# Side-chain edits in a minibinder against a DUF4376 domain-containing protein

Target sequence: MLINICYHPITFAVQGWSTTPFGENNVEIEVSEDHEILRDPFQYKYIDGQLMLDAEFALNRAKKLKDRELNEACQQAILDGFDYTINGVSYHFSFDTEAQLNFQGAERVFSRNLVESIDWTVKNNSTGEYERIPITETIMDELSVIILNHKSDNVSRYRDILYKQLESATTVEEVNAIRWNSAEEPVETTETP

Starting binder, 63 residues: SKYGIDVAIYPDPEIGLIVVRIIVYKKSNPSDYNEYKYFYESPEQLDEAYQVILDAKEEVAKQ

Here is the predicted structure of the unmutated complex.
């Protein structure tokens, strides 16, 4: 099919395509009906009468998409909550936006010595059932450290591990191999000798 | 089909968006046309944008 492209006069980056002439610096070219330029013209340059894939653009696009994926995964891991053990019982504590506000409110109330305990709804990890348990100031102080570490560990995984891998990637294949759980996935058992 | 279609994908620097423009015109009188514009924030949305083009081509071909 015949299409028109517009390209930057200095960088030669393709700036779009049309079935009709448009803008200045217009060139008519023939492409297949399934050519990738029809989906994404911006990944191409027009040099010496030829379309050339801009590998740097493709890499940078892949990095932006991956960065968004990893950032969203980090935020979700924080919001998924955390585990804490009280008297030998493992509980799962919610940490969605409402739960975060409830923790802040509870910390203020304890800091003012207004209550001895606050009843908290938690999931018992052994039974899978929700329970209401008393949270004392001592338990709240321990939870505040666990919350800090929960947030800090997830942010560090994103900022200090995965984002640095992303920055150093030089191919789209390297970018696509980076996953939120890639460092925590079990090492696949290789065939035994 | 009694209708033709013209398509463009281009950046609009005045609004900072990617434009998909679709013109559907009568082949017997090209001055009788409708223009449709769709706006996208980034190249990462262009698979969706291209599907809009494919759907428009299919609809025009039915007429």
């Amino acid at each position: 099919m015949l299409i028109n492209i517009c390209y930057h006069p200095i960088t030669f980056a393709v700036q779009g395509w049309s079935t009709t002439p448009f803008g200045e610096n217009n060139v008519e070219i023939e492409v297949s009906e399934d050519h990738e330029i029809l989906r994404d013209p911006f990944q191409y340059k027009y040099i010496d009468g030829q379309l050339m894939l801009d590998a740097e653009f493709a890499l940078n696009r892949a990095k932006k998409l991956k960065d968004r994926e990893l950032n969203e995964a980090c935020q979700q891991a924080i919001l998924d909550g955390f585990d804490y053990t009280i008297n030998g019982v493992s509980y799962h504590f919610s940490f969605d936006t409402e739960a975060q506000l409830n923790f802040q409110g509870a910390e203020r109330v304890f800091s003012r010595n207004l209550v001895e305990s606050i009843d908290w709804t938690v999931k018992n990890n052994s039974t899978g059932e929700y329970e209401r348990i008393p949270i004392t100031e001592t338990i709240m102080d321990e939870l505040s450290v666990i919350i800090l570490n929960h947030k800090s560990d997830n942010v560090s995984r994103y900022r200090d591990i995965l984002y640095k891998q992303l920055e150093s990637a030089t191919t789209v294949e390297e970018v696509n191999a980076i996953r939120w759980n890639s460092a925590e996935e079990p090492v696949e058992t290789t065939e035994t000798p | 089909s009694k209708y033709g279609i013209d398509v463009a994908i281009y950046p609009d620097p005045e609004i900072g968006l990617i434009v998909v423009r679709i013109i559907v015109y009568k082949k017997s009188n090209p001055s009788d046309y409708n223009e449709y514009k769709y706006f996208y924030e980034s190249p990462e949305q262009l698979d969706e944008a291209y599907q809009v083009i494919l759907d428009a081509k299919e609809e025009v071909a039915k007429q």

The site on the target, a DUF4376 domain-containing protein, included a strand from Gln15 to Ser18, the loop after it, and a mostly helical surface bearing Leu38, Arg39, Phe42, Phe57 and Arg61. The binder's first strand paired with the target's backbone at Trp17 and Thr19, its second strand reached target Phe42, and its helix lay against the helical surface. All structures and outcomes here are computational predictions, untested by experiment.

Each mutant was made from, and compared with, the best design at that point, called the parent sequence.

## Glutamate in place of Asp47

With glutamate in place of Asp47, the mutant was expected to bind about as well as the parent sequence. The longer side chain on the binder's helix kept the salt bridge to target Arg39 and also rested against it, while binder Leu46 lost contact with target Asp40. The edit was not kept.

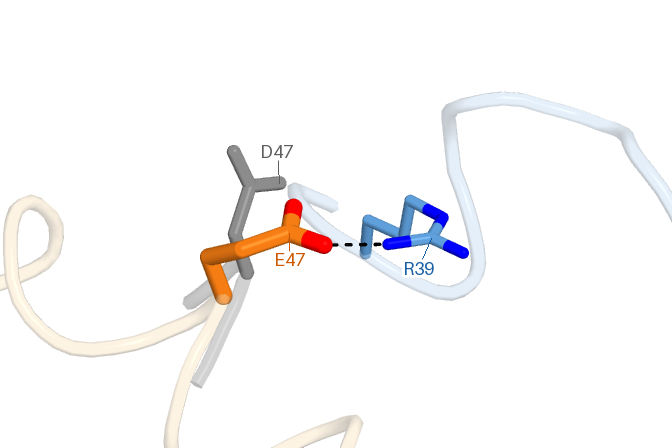
Glutamate (orange) in place of Asp47 (gray), with target Arg39 (blue). Here and below, any dashes link polar atoms that lie close in one sampled model; the description keeps to bonds found in a majority of the models.

## Methionine in place of Ile18, isoleucine in place of Lys57

Methionine in place of Ile18 and isoleucine in place of Lys57 were expected to make a weaker binder, and both were dropped. On the binder's second strand, Ile18 had lain against target Phe42, while helix residue Lys57 had only grazed target Met1. The mutant could not be placed reliably, and neither edit could be blamed alone.

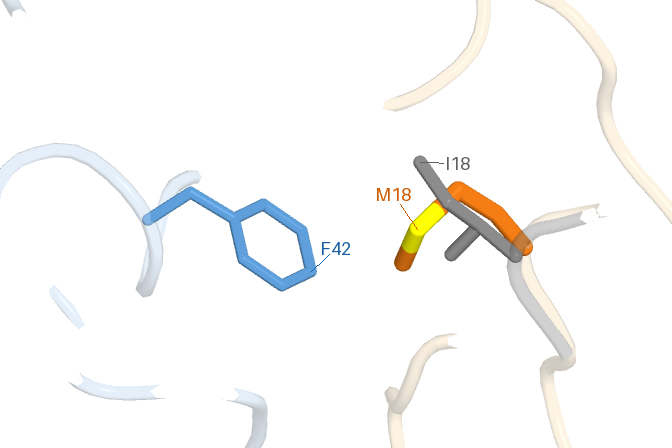
Methionine in place of Ile18, with target Phe42.

## Leucine in place of Tyr50

A much weaker binder was expected from leucine in place of Tyr50. The tyrosine had extended from the binder's helix onto target Leu38 and Arg39. The mutant's position was uncertain, but leucine may have been too small to cover that surface. Tyrosine stayed.

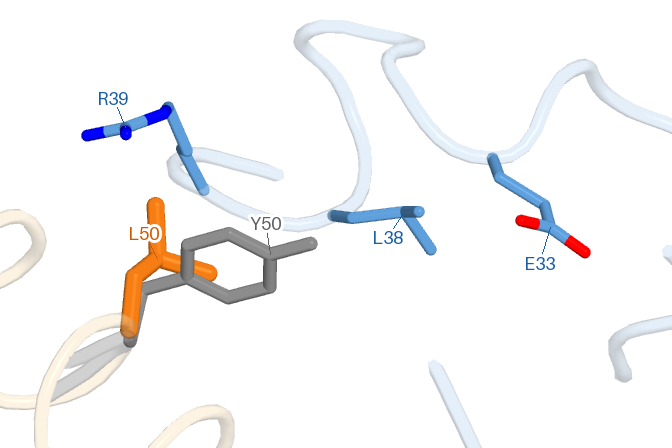
Leucine in place of Tyr50, overlaid on the pose of the parent sequence, with target Glu33, Leu38 and Arg39.

## Tryptophan in place of Ile9, glutamine in place of Pro11

Tryptophan in place of Ile9 with glutamine in place of Pro11 left expected binding about the same. Tryptophan kept the contacts with target Trp17 and Phe42 and reached target Arg39, and glutamine formed a backbone hydrogen bond with target Gln15. Earlier in the same strand, contacts with target Ser18 and Thr20 disappeared, perhaps offsetting those gains. Neither edit was retained.

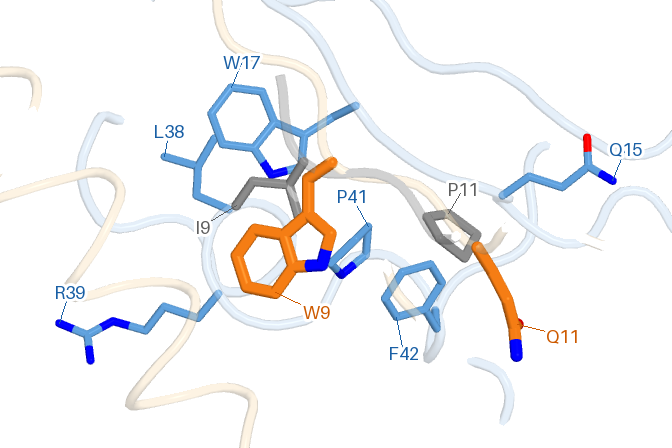
Tryptophan in place of Ile9 and glutamine in place of Pro11, with target Gln15, Trp17, Arg39 and Phe42.

## Leucine in place of Ala8

The mutant with leucine in place of Ala8 was expected to be a weaker binder and was set aside. Alanine had sat against target Ser18 where the strands paired. No dependable complex emerged, possibly because a bulky side chain crowded that pairing.

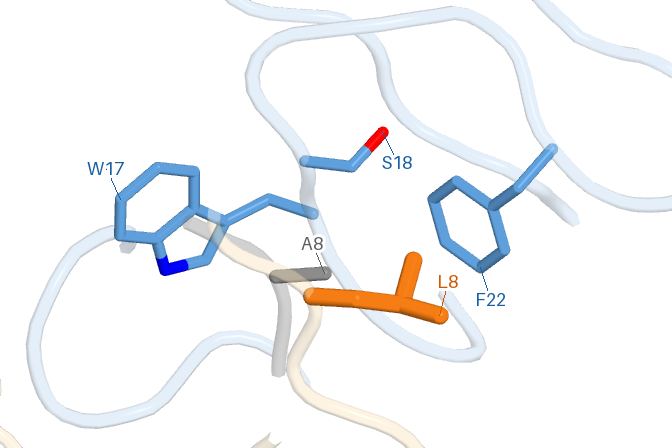
Leucine in place of Ala8, with target Trp17, Ser18 and Phe22.

## Glutamate in place of Tyr50

Glutamate in place of Tyr50 was expected to give a weaker binder, so tyrosine remained. How the mutant would sit was unclear. Although a negative charge might seem suited to target Arg39, it apparently could not replace a broad ring lying across that residue and target Leu38.

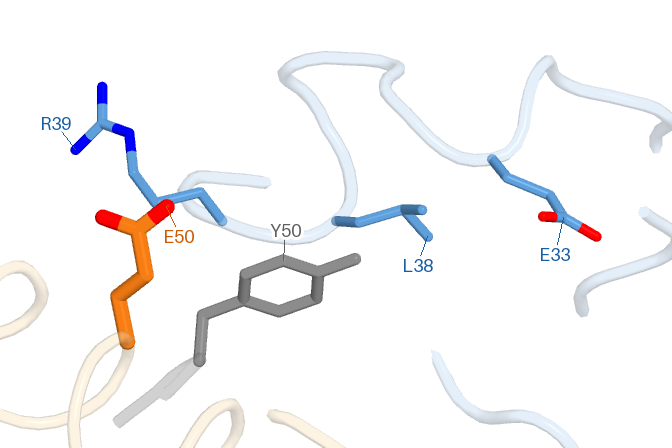
Glutamate in place of Tyr50, with target Glu33, Leu38 and Arg39.

## Tryptophan in place of Tyr50

Tryptophan in place of Tyr50 was expected to make neither a stronger nor a weaker binder, and was not adopted. Its ring covered target Leu38 and Arg39 and extended to target Trp17, while binder Leu46 parted from target Asp40. Taken with leucine and glutamate, this suggested that an aromatic face mattered here.

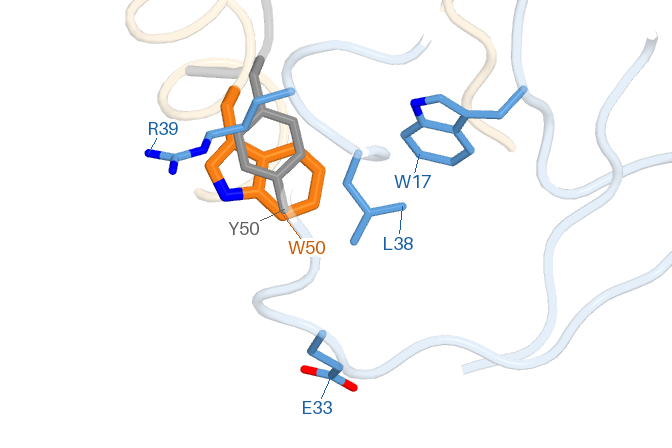
Tryptophan in place of Tyr50, with target Trp17, Leu38 and Arg39.

## Asparagine in place of Ala8

With asparagine in place of Ala8, a weaker binder was expected, and alanine stayed opposite target Ser18. This mutant also lacked a trustworthy placement. Since polar and nonpolar replacements both fared poorly, size was the likelier problem.

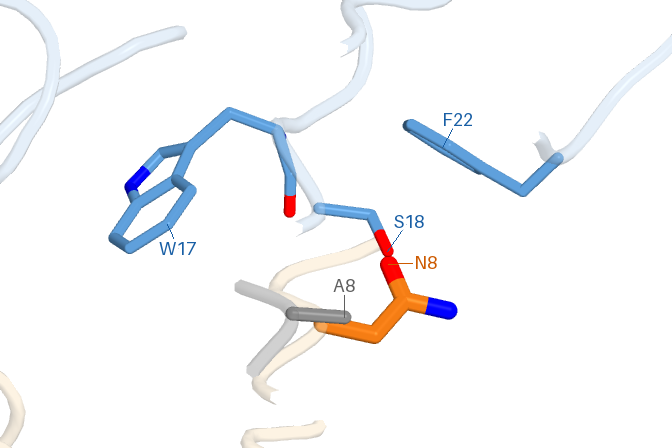
Asparagine in place of Ala8, with target Trp17, Ser18 and Phe22.

## Valine in place of Ile18

Expected binding hardly moved with valine in place of Ile18. The shorter branched side chain still reached target Phe42, which was apparently enough, although binder Pro43 lost its backbone hydrogen bond to target Arg61. The parent sequence stood.

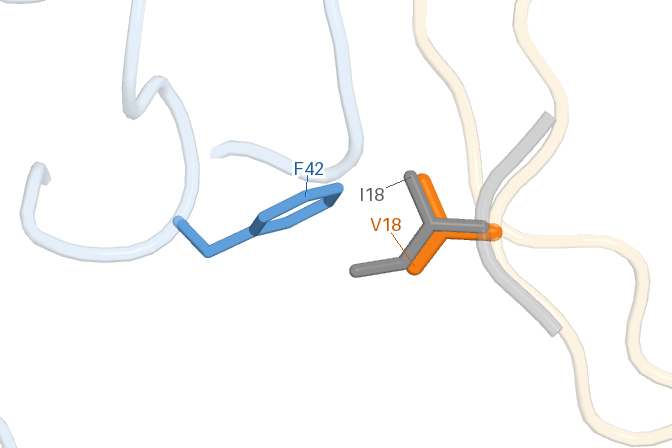
Valine in place of Ile18, with target Phe42.

## Leucine in place of Ile9

Leucine in place of Ile9 was expected to make a stronger binder. This strand residue kept its backbone pairing with target Trp17, still lay against that ring and target Phe42, and now met target Pro41 too. Leucine branches farther from the backbone than isoleucine, which may have fitted this hydrophobic patch better. Although binder Pro43 lost its hydrogen bond to target Arg61, the mutant became the parent sequence.

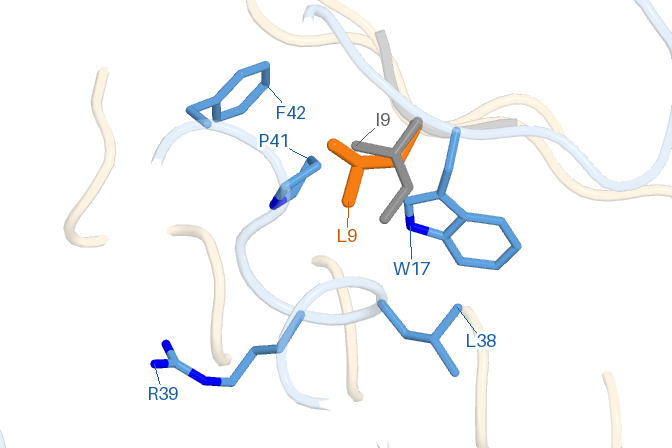
Leucine in place of Ile9, with target Trp17, Pro41 and Phe42.

## Alanine in place of Asp6, methionine in place of Pro43

Combining alanine in place of Asp6 with methionine in place of Pro43 was expected to yield a weaker binder. Aspartate had hydrogen-bonded to target Thr19 and leaned on target Thr20, which alanine scarcely reached. In the binder's helix, proline had contacted target Arg61 and Leu65; methionine met target Phe42, Phe57 and Arg61, with a backbone hydrogen bond to the last. Losing the aspartate may have outweighed this packing, but the edits were not separated. Both were dropped.

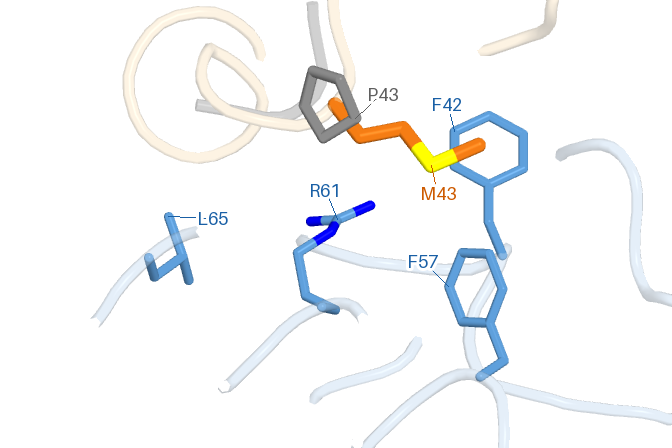
Methionine in place of Pro43, with target Phe42, Phe57, Arg61 and Leu65.

## Threonine in place of Pro43

Threonine in place of Pro43 was expected to give a comparable binder and was not kept. It traded proline's contacts with target Arg61 and Leu65 for packing against target Phe42, apparently an even exchange.

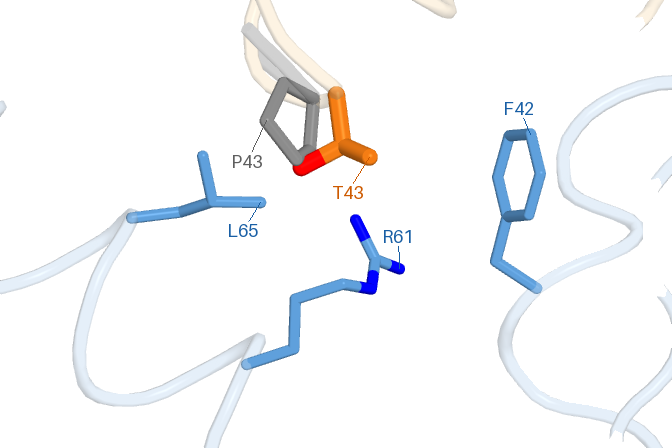
Threonine in place of Pro43, with target Phe42, Arg61 and Leu65.

## Serine in place of Glu44

Serine in place of Glu44 made little difference to expected binding. From the binder's helix, glutamate had touched target Leu65 and formed a salt bridge with target Arg68, whereas serine only brushed them. Salt bridges exposed to water often contribute little, as may have happened here. Glutamate remained.

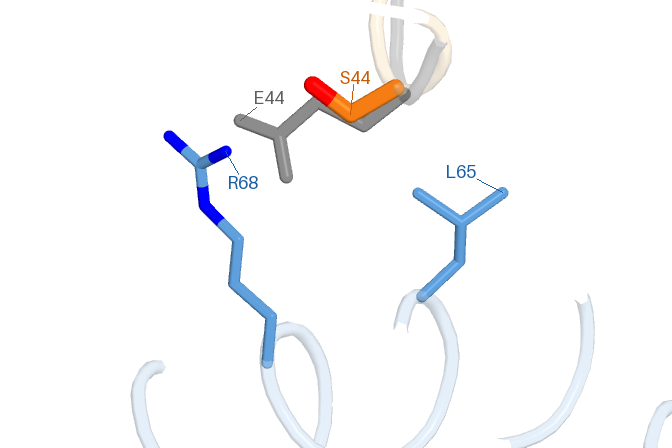
Serine in place of Glu44, with target Leu65 and Arg68.

## Isoleucine in place of Val7, methionine in place of Pro43

The mutant with isoleucine in place of Val7 and methionine in place of Pro43 was expected to be a stronger binder, and became the parent sequence. Isoleucine, which like valine suits a strand, preserved the packing against target Trp17 and the backbone hydrogen bonds to target Ser18 and Thr19. Methionine again left target Leu65, reached target Phe42 and Phe57, and hydrogen-bonded through its backbone to target Arg61. Binder Lys57 also gained a salt bridge with target Glu33. Greater burial of aromatic surface was a plausible cause, though neither edit could be credited alone.

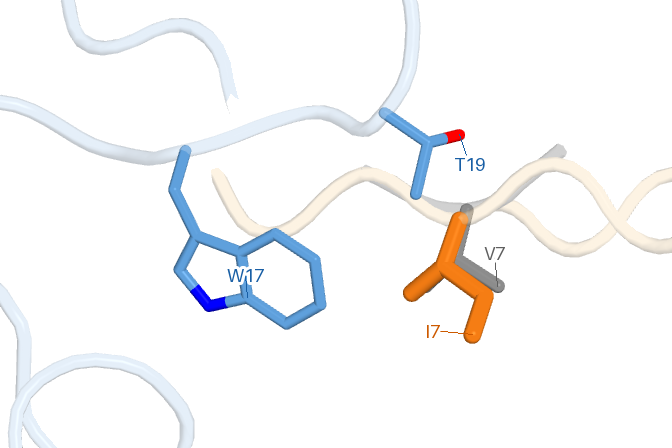
Isoleucine in place of Val7, with target Trp17 and Thr19.

## Tyrosine in place of Leu46, glycine in place of Lys57

Tyrosine in place of Leu46 plus glycine in place of Lys57 was expected to produce a much weaker binder, and the pair was discarded. Leucine had nestled against target Asp40 and Phe42, and lysine had paired with target Glu33. Tyrosine might have crowded the interface, or glycine loosened the binder's helix, but the mutant offered no reliable structure to judge by.

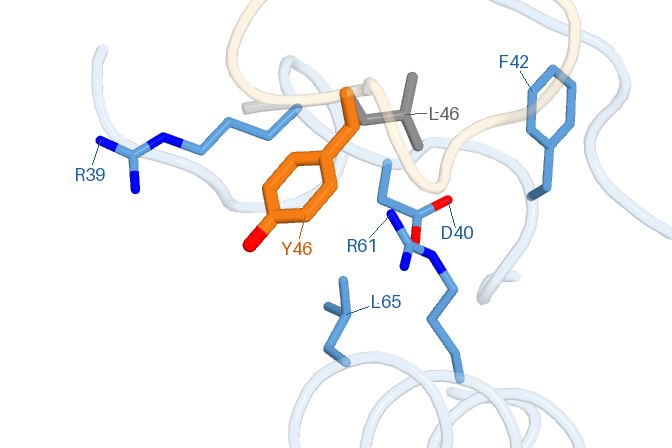
Tyrosine in place of Leu46, with target Arg39, Asp40 and Phe42.

## Phenylalanine in place of Pro11

With phenylalanine in place of Pro11, the mutant was expected to be a stronger binder. Proline had rested on target Gln15 and Phe42 but had no amide hydrogen to donate. Phenylalanine formed a backbone hydrogen bond with target Gln15 and stayed against target Phe42, which binder Ile18 also contacted again. Longer strand pairing and aromatic packing probably helped, even though the salt bridges from binder Asp47 and Lys57 to target Arg39 and Glu33 were lost. The edit was carried forward.

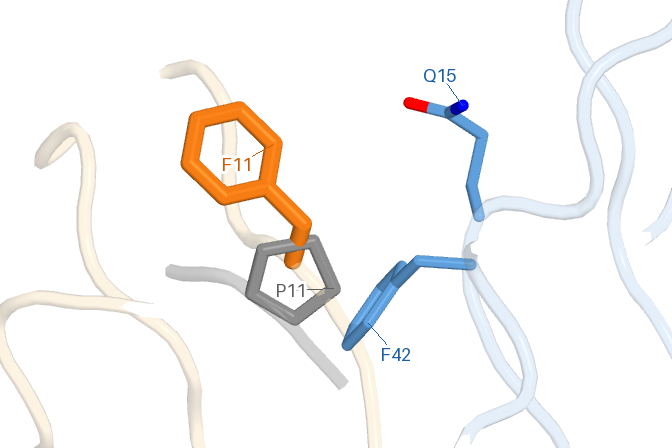
Phenylalanine in place of Pro11, with target Gln15 and Phe42.

## Threonine in place of Tyr10

Threonine in place of Tyr10 left expected binding essentially unchanged and was not adopted. This strand position still met target Phe22 and added target Gly16, so the ring seemed dispensable. Elsewhere, binder Glu44 settled against target Arg68, and binder Met43 lost contact with target Phe57.

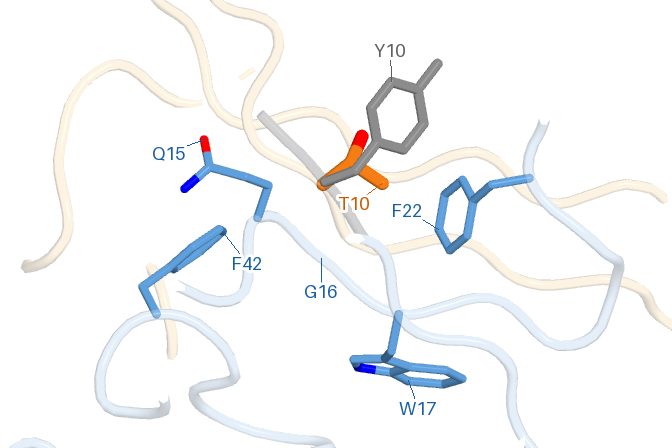
Threonine in place of Tyr10, with target Gly16, Trp17 and Phe22.

## The resulting design and what the predictions favored

The best design carried isoleucine in place of Val7, leucine in place of Ile9, phenylalanine in place of Pro11 and methionine in place of Pro43. It was expected to be a much stronger binder than the start, and its interface was predicted with confidence.

Best sequence: SKYGIDIALYFDPEIGLIVVRIIVYKKSNPSDYNEYKYFYESMEQLDEAYQVILDAKEEVAKQ

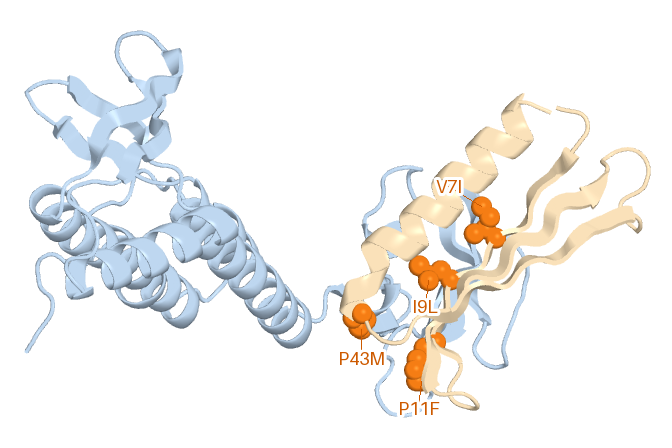
The whole complex, with the target pale blue, the binder pale orange and side chains differing from the start as orange spheres.

The predictions favored a binder strand paired with the target from Gln15 to Thr19, with hydrophobic side chains covering target Trp17, Pro41 and Phe42. On the binder, that meant a branched residue at 7, leucine at 9 and phenylalanine at 11, with small alanine at 8 and probably a hydrogen-bonding aspartate at 6. Either isoleucine or valine served at binder position 18.

On the binder's helix, they favored an aromatic ring at 50 over target Leu38 and Arg39. Methionine at 43 and leucine at 46 appeared to suit the surface around target Phe42, though that evidence came from paired edits. Binder positions 10, 44 and 47 tolerated the replacements tried, and salt bridges seemed less important than packing and backbone pairing. The predictions argued against enlarging position 8 or removing the ring at 50 and, less certainly, against tyrosine at 46 or glycine within the helix.